# Mutating a minibinder against a Clostridium HAD-superfamily hydrolase

The site on this Clostridium hydrolase (HAD superfamily, subfamily IA, variant 3) posed a problem of mixed chemistry. It combined a helical surface, carrying nonpolar patches among charged side chains, with a loop rich in amides and acids. The 68-residue, three-helix minibinder had to cover both while making up for the water it displaced from polar groups. All structures and binding outcomes here were computed, and none was measured.

Target sequence, possibly one domain of the protein: MRAFIFDMDGVIIDSEPIHRQVHGEIMNTLGINISKGELALYAGATNEYIFTKLKERYGIKKSVSELMDCKSKLIINKVKEESLEPINGIRELLDALRKNNIKTAIGSSSPRSLIEAVIDKFNLHGAFDCIVSGEEVERSKPYPDVYIEVSKKLGINPEKCIVVEDSHNGVQAAKSAGMKCIGFDNVNSGNQDLSKADVRVDTIRKIDIFNLCKYFG

Starting binder: MPPNIPFFRRAKKYFEKGDMEGFDKIFDKFEKFVIKRGKDEEDAKVMKELYYEDVYEYLKKEEEERNQ

The predicted pose of the binder on its target:
């Protein structure tokens, strides 16, 4: 294996609680007191699903697109303001990959501005050989476009790439790209279907690059 | 598509068979799952009820579209 490709949300940053806070703030701005239970139900769902359901349930007049744009601005501010650390084990994994001359990349559905805010927050400049945002490719996960673009930019065949993902759509995207996939069961990502991943872990610390590289070849 | 895909897929199988007793039991399992993951019982009950409504509405719409 010659490359590790990381999803960002739920893999590098434990961002679901932050997304949930922002959803609550948006609803409060609209005069809607949404329960913690309802916010928690949407953990791991797409923005389109969440805002479509909330718009229908509460009669919100703003479009789904307007709600998603509002969220994008608020989430970046939250990342900048809050005291945050990368998901446990990520720094050590990145260091081990660099020491073993394995390429690293981000392939994320998030806008590039959010990805860069996370990199700045965690002082991860130079930790990745390439970064691809979903807004820079034609089709979103579960389509493979983001991961295919990473493979092209790295000059590394998909069969030599391992993706770390926490979501059903992300696992599908990785497998459709012809890549190996480690499914990370993040408790904050909701109940995702990681069954299509080649390996599943409940902590990033269980990712042993020597054993996994021997296993995958 | 509704969140919590493993629960959704099991519920969908029962719904498509017309086994509504089996369908309803999936949401009892969902409630227990969220309690085990740290939600209090009142929040878990709210989550179960909303999830049931979301899944049922989704599957009814799919059924109606197939029948047109």
């Amino acid at each position: 294996m010659r490359a590790f490709i990381f999803d960002m949300d739920g893999v590098i940053i434990d961002s679901e609680p932050i997304h949930r806070q922002v959803h609550g703030e948006i609803m409060n701005t609209l005069g809607i007191n949404i329960s913690k239970g309802e916010l928690a139900l949407y953990a791991g769902a797409t923005n389109e699903y969440i805002f479509t359901k909330l718009k229908e349930r509460y009669g919100i007049k703003k479009s789904v697109s307007e709600l998603m744009d509002c969220k994008s601005k608020l989430i970046i501010n939250k990342v900048k303001e809050e005291s945050l650390e990368p998901i446990n084990g990520i720094r050590e994994l990145l260091d081990a990959l660099r020491k073993n001359n394995i390429k690293t990349a981000i392939g994320s559905s998030s806008p590039r501005s959010l990805i860069e805010a996370v990199i700045d927050k965690f002082n991860l400049h130079g930790a990745f050989d390439c970064i691809v945002s979903g807004e820079e490719v034609e089709r979103s996960k579960p389509y493979p476009d983001v991961y295919i673009e990473v493979s092209k930019k790295l000059g590394i065949n998909p069969e030599k790439c391992i993706v770390v993902e926490d979501s059903h759509n992300g696992v599908q995207a990785a497998k459709s790209a012809g890549m190996k996939c480690i499914g990370f069961d993040n408790v904050n990502s909701g109940n995702q279907d990681l069954s299509k991943a080649d390996v599943r872990v409940d902590t990033i610390r269980k990712i042993d690059i020597f054993n996994l590289c021997k296993y995958f070849g | 598509m509704p969140p919590n895909i493993p629960f959704f897929r099991r519920a969908k199988k029962y719904f498509e068979k017309g086994d509504m007793e089996g369908f309803d039991k999936i949401f009892d399992k969902f409630e227990k799952f969220v309690i085990k993951r740290g939600k209090d019982e009142e929040d878990a009950k709210v989550m179960k009820e909303l999830y049931y409504e979301d899944v049922y509405e989704y599957l009814k719409k799919e059924e109606e579209e197939r029948n047109q």

Every mutation was made in the binder, and each variant was built on and compared with the baseline, the best design up to that point.

## Variant 1: M1W/N4Q/Y51S

In the binder's N-terminal loop, M1 grazed target Y49, while N4 lay against target N191 and hydrogen-bonded to its backbone. Y51, in helix 3, rested on target L41. The triple mutant was predicted to perform far worse than the baseline. It had no reliable bound pose, and the loss could not be assigned to any one mutation.

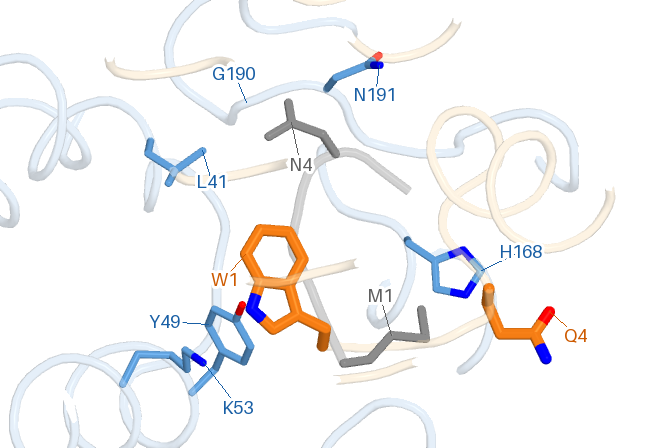
N4Q and M1W overlaid on the earlier pose near target Y49, G190 and N191, with old side chains gray, new ones orange and target residues blue. The close-ups each come from a single predicted structure, whose polar contacts are dashed; the text counts only contacts that most of the models share.

## Variant 2: N4R

This mutation replaced only N4, the short amide bonded to the backbone of target N191. The model suggested that it left affinity much lower than before. Again no dependable pose emerged, so there were no contacts to explain the result, and the starting design remained the baseline.

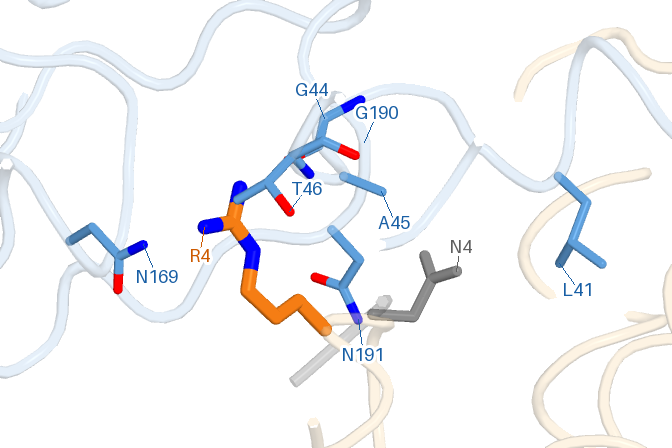
N4R overlaid on the earlier pose near target L41, G190 and N191.

## Variant 3: K39E

Binder K39, in the loop between helices 2 and 3, held its positive charge close to that of target R20. Following K39E, the complex showed improved predicted binding. E39 formed a salt bridge with R20, and binder D43 came to rest on target K36. Turning a repulsion into an attraction probably accounted for the gain, and K39E entered the baseline.

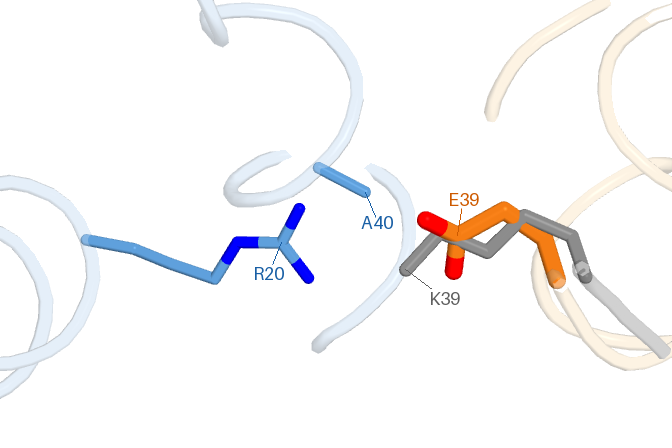
K39E with target R20 and A40.

## Variant 4: N4R

The arginine substitution was repeated, this time with E39 present. In this baseline, binder N4 simply lay against target N191. Predicted binding after N4R was stronger. R4 hydrogen-bonded to the backbone of target A40 and L41, lay along G190 and N191, and hydrogen-bonded to N191 as well.

Arginine's reach and multiple donors apparently let it link the target's helix to its loop. The same mutation had been strongly unfavorable with K39, so its benefit may have depended on E39 first settling the pose. N4R was carried forward.

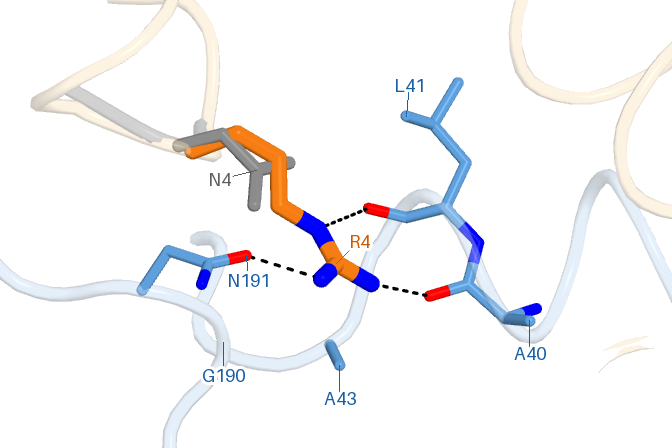
N4R with target A40, L41, G190 and N191.

## Variant 5: K29E/F33Q/E53L

Binder F33, in helix 2, leaned on target N191. Neither K29 in the same helix nor E53 in helix 3 made lasting contact with the target. With these mutations, the design likely ranked above the baseline as a binder.

Q33 hydrogen-bonded to target N191, E29 and L53 still had no steady partners, and binder E57 lost its salt bridge to target K53. Pairing amide with amide was a plausible source of the gain, but no variant separated the three mutations. All were kept.

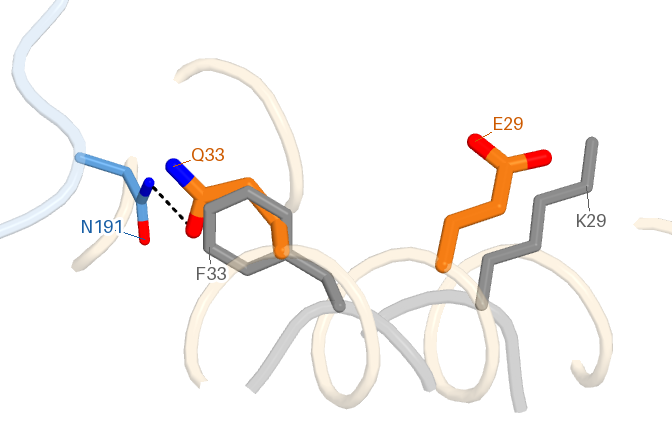
F33Q and K29E with target N191.

## Variant 6: P2E

Binder P2, in the N-terminal loop, only brushed target Y49. The P2E form was predicted to perform far worse than the baseline, and it could not be placed reliably on the target. So light a contact did not explain the loss, though proline may have restrained the loop leading to R4.

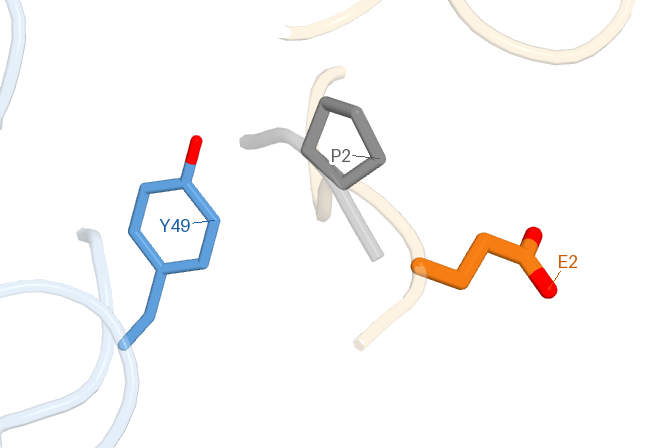
P2E overlaid on the earlier pose beside target Y49.

## Variant 7: V46A

Binder V46, in helix 3, sat against target G37. The model put affinity lower after V46A. Alanine scarcely reached G37. Because glycine has no side chain, the binder must supply the bulk at such a contact, and alanine probably offered too little.

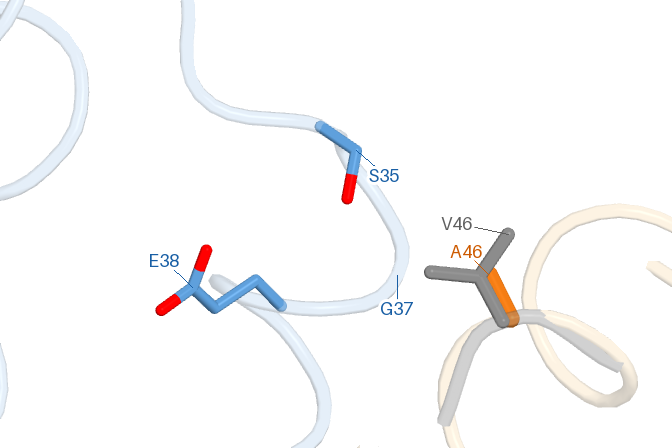
V46A with target S35, G37 and E38.

## Variant 8: F30H

In the baseline, F30 in binder helix 2 made a nonpolar contact with target L41. Following F30H, the modelled complex showed severely impaired binding and no trustworthy pose. A smaller, more polar ring presumably suited the leucine poorly, and it may also have disturbed the binder's own packing.

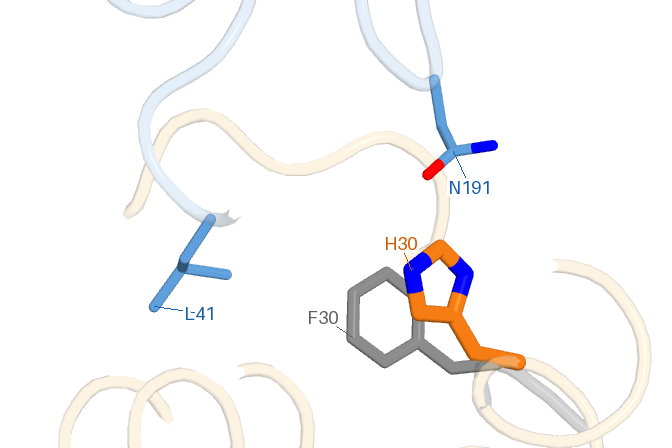
F30H overlaid on the earlier pose near target L41 and N191.

## Variant 9: R4Y

Binder R4 spanned the site, from the backbone of target A40 and L41 to G190 and N191. Binding after R4Y was predicted to be weaker.

Y4 kept the backbone hydrogen bonds, still lay along G190 and N191, and added packing on L41. However, neither it nor binder Q33 hydrogen-bonded to N191, and binder F30 left L41. The return of the salt bridge from binder E57 to target K53 did not make up for this. Tyrosine seemed able to fill the space without sustaining arginine's polar network.

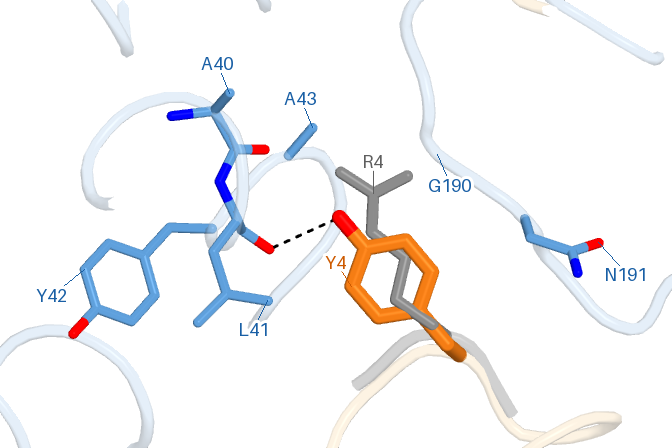
R4Y with target A40, L41, G190 and N191.

## Variant 10: R37W

Binder R37, in helix 2, formed a salt bridge with target D185 and lay against V187. With R37W, the design likely ranked far below the baseline. No convincing pose was found. Tryptophan could not replace the charge pairing, and its rigid ring may have fitted badly against this loop.

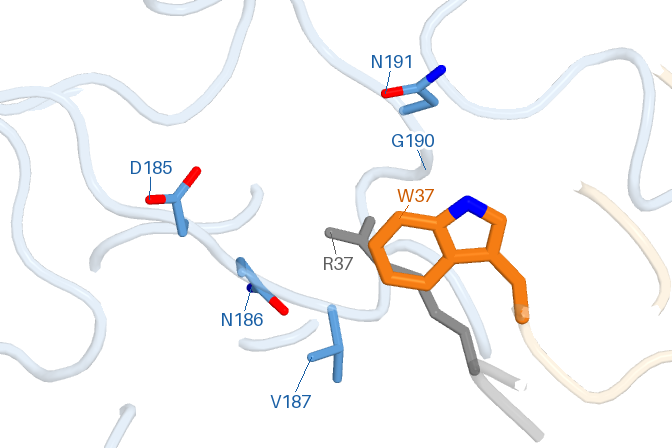
R37W overlaid on the earlier pose near target D185, V187 and N191.

## Variant 11: F7L

The ring of F7, in binder helix 1, rested on target N191. The F7L form performed far worse than the baseline in the prediction. L7 still touched N191, but the hydrogen bonds to that residue from binder R4, Q33 and the I5 backbone all disappeared. The flat ring had probably held the asparagine in position for its polar partners.

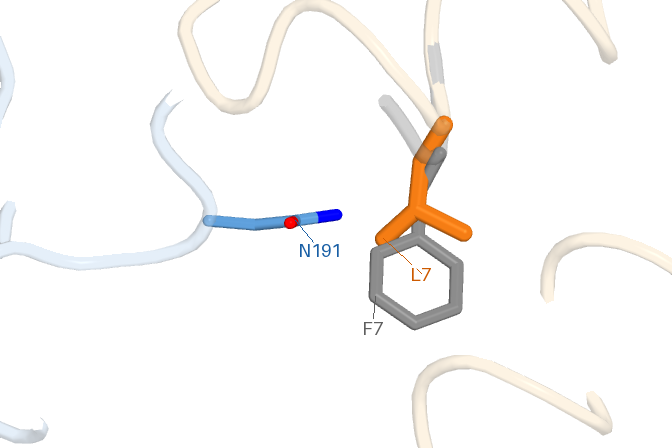
F7L with target N191.

## Variant 12: R4K/P6V/F7N

All three binder residues met target N191. R4 also bonded to the backbone of target A40 and L41, and P6, in helix 1, extended over Q192 and D193. The model suggested that the combination left affinity much lower.

K4 bonded to the backbone of target L41 and A43 but no longer reached N191, and V6 touched only D193. N7 gained a hydrogen bond to N191, while binder F30 lost contact with L41. Reduced coverage of the target loop was a likely cause, though the mutations' separate effects were unresolved.

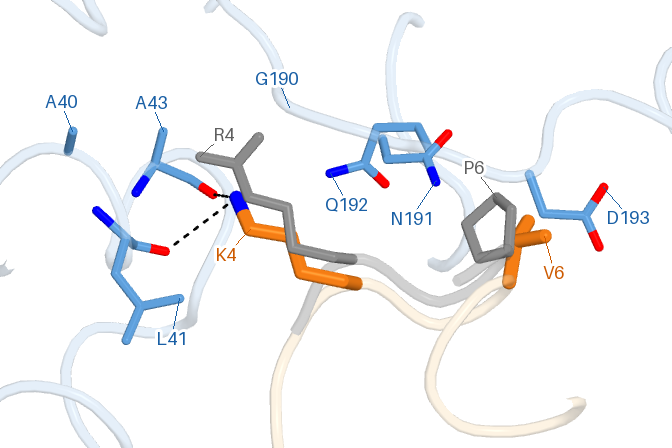
R4K and P6V with target L41, A43, N191 and D193.

## Variant 13: R4Y/F30Y/V46E

Binder R4 linked the target's helix and loop, F30 lay on target L41, and V46 covered target G37. Following these mutations, predicted binding was severely impaired.

Y4 kept its backbone bonds but lost N191, as did binder Q33, and Y30 only skimmed L41. New contacts from E46 to target S35 (a hydrogen bond), binder L50 to target L41, and binder E57 to target K53 did not compensate. R4Y alone had cost less, suggesting that F30Y, V46E or both added to the penalty.

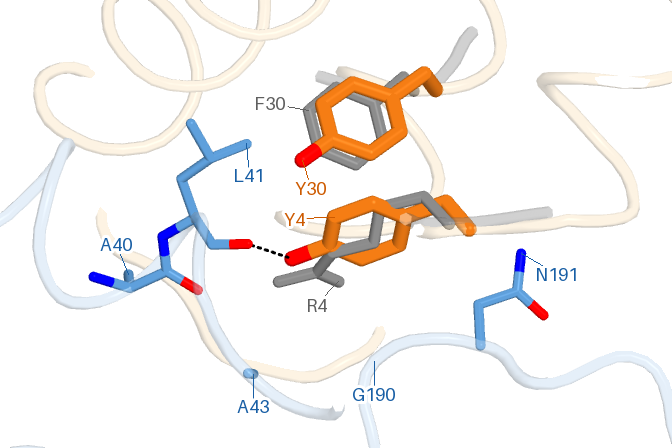
R4Y and F30Y with target A40, L41, G190 and N191.

## Variant 14: R9K

Binder R9, in helix 1, formed a salt bridge with target D193. Predicted binding after R9K was about the same. Lysine preserved the bridge, and binder E57 paired with target K53 again. Positive charge seemed to be what mattered here, and the baseline retained R9.

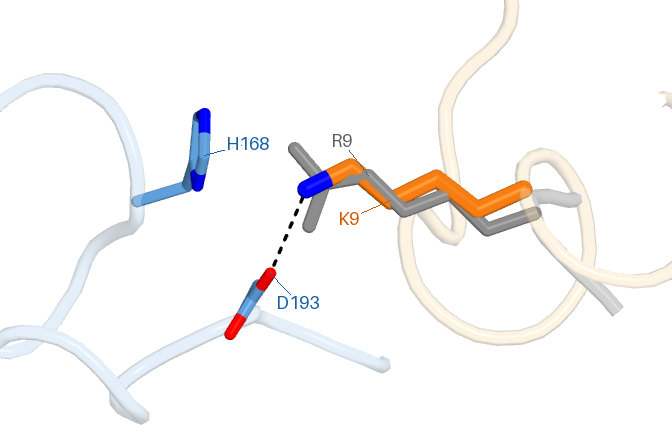
R9K with target H168 and D193.

## Variant 15: E39S

E39, in the binder loop after helix 2, was paired with target R20. With E39S, the design likely ranked well below the baseline. Serine made only a glancing contact with target G37, and the bridge from binder R37 to target D185 was lost too. Together with K39E, this suggested that the position needed an attraction to R20, beyond mere relief from repulsion.

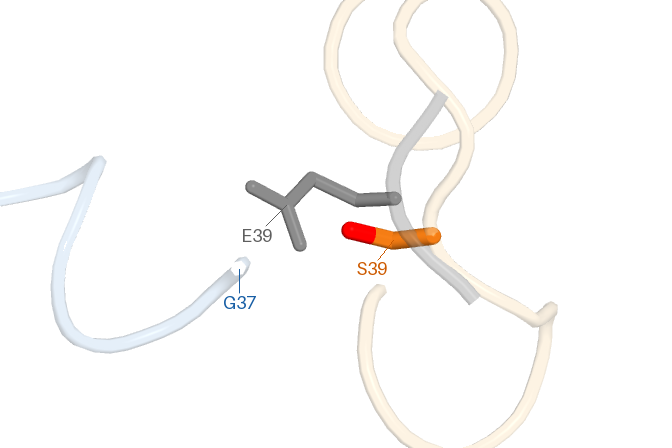
E39S near target G37, with the old binder overlaid on the new pose.

## Variant 16: P6S

Binder P6, near the start of helix 1, lay across target N191, Q192 and D193. The P6S form was predicted to perform far worse than the baseline, and its placement was uncertain. Proline probably provided both a compact packing surface and a fixed backbone, consistent with the reduced contact made by valine earlier.

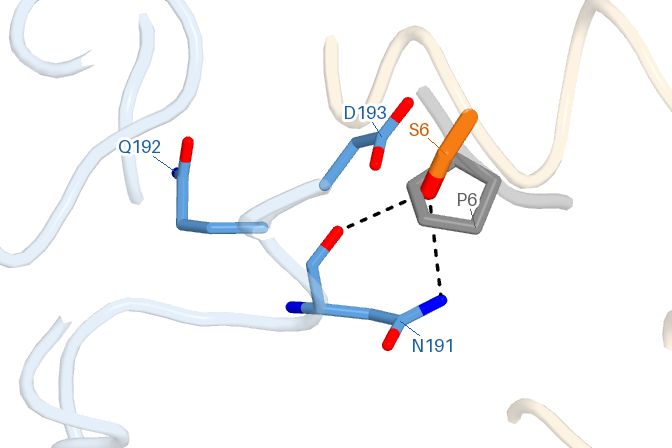
P6S overlaid on the earlier pose near target N191, Q192 and D193.

## Variant 17: D54K

Binder D54, in helix 3, lay against target K53 and formed salt bridges with K53 and R57. The model suggested a large drop in affinity after D54K, with no credible pose. Lysine would have faced a positive patch, presumably replacing attraction with repulsion.

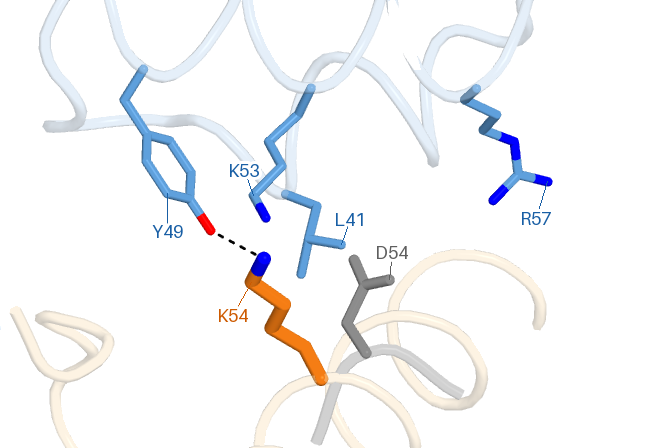
D54K overlaid on the earlier pose near target K53 and R57.

## Variant 18: L50W

Binder L50, also in helix 3, rested on target E38. Following L50W, the modelled complex showed greatly impaired binding. W50 kept that contact and reached target R57, but binder I5 lost target D193 and binder F30 lost target L41. The large ring may have pushed the binder out of register.

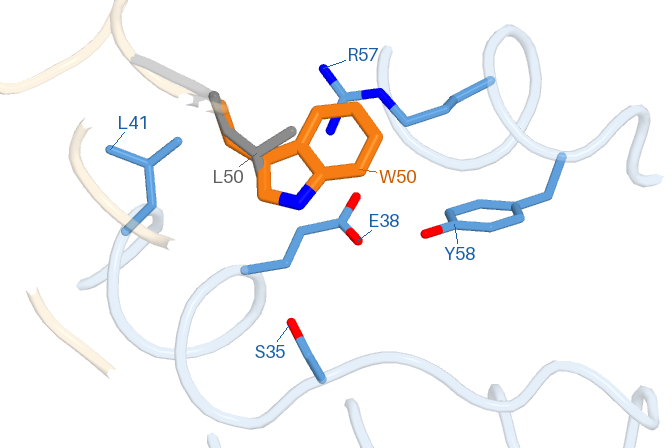
L50W with target E38, L41 and R57.

## The resulting design

The best design was variant 5, carrying N4R/K29E/F33Q/K39E/E53L. It had a confidently modelled interface and was predicted to bind far better than the starting design.

Final binder: MPPRIPFFRRAKKYFEKGDMEGFDKIFDEFEKQVIKRGEDEEDAKVMKELYYLDVYEYLKKEEEERNQ

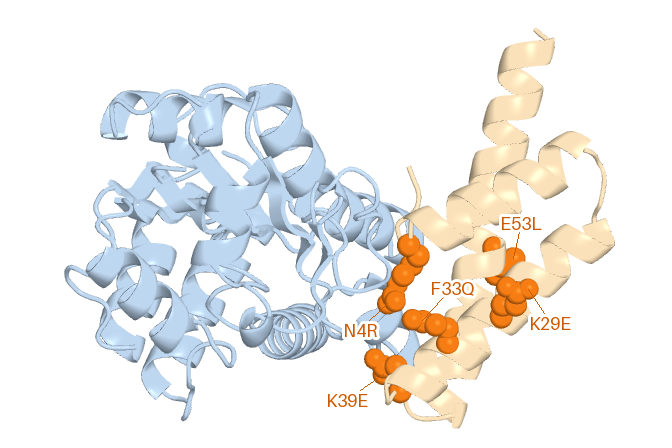
The whole final complex, with the target pale blue, the binder pale orange and side chains that differ from the start as orange spheres.

## What the target wanted

The predictions favored a binder that surrounded target N191 with both packing and hydrogen bonds. This involved the I5 backbone, a rigid P6, an aromatic F7 and, once E39 was present, a long, donor-rich R4. Binder Q33 joined this network, although its own contribution was never isolated.

They also favored complementary charges: acids at binder 39 for target R20 and at binder 54 for target K53 and R57, and bases at binder 37 for target D185 and at binder 9 for target D193. Either arginine or lysine served at position 9. The bridge from binder E57 came and went without tracking the outcome.

On the target's helix, the preferred side chains were nonpolar and closely fitted, with binder F30 on L41, V46 on G37 and L50 on E38. Binder M47 and Y51 also covered L41 but were not tested singly. The predictions argued against removing or reversing paired charges, replacing P2 or P6, shrinking F7 or V46, putting a polar ring at position 30, and enlarging L50 to tryptophan. A new local contact was a poor trade when established contacts elsewhere were lost.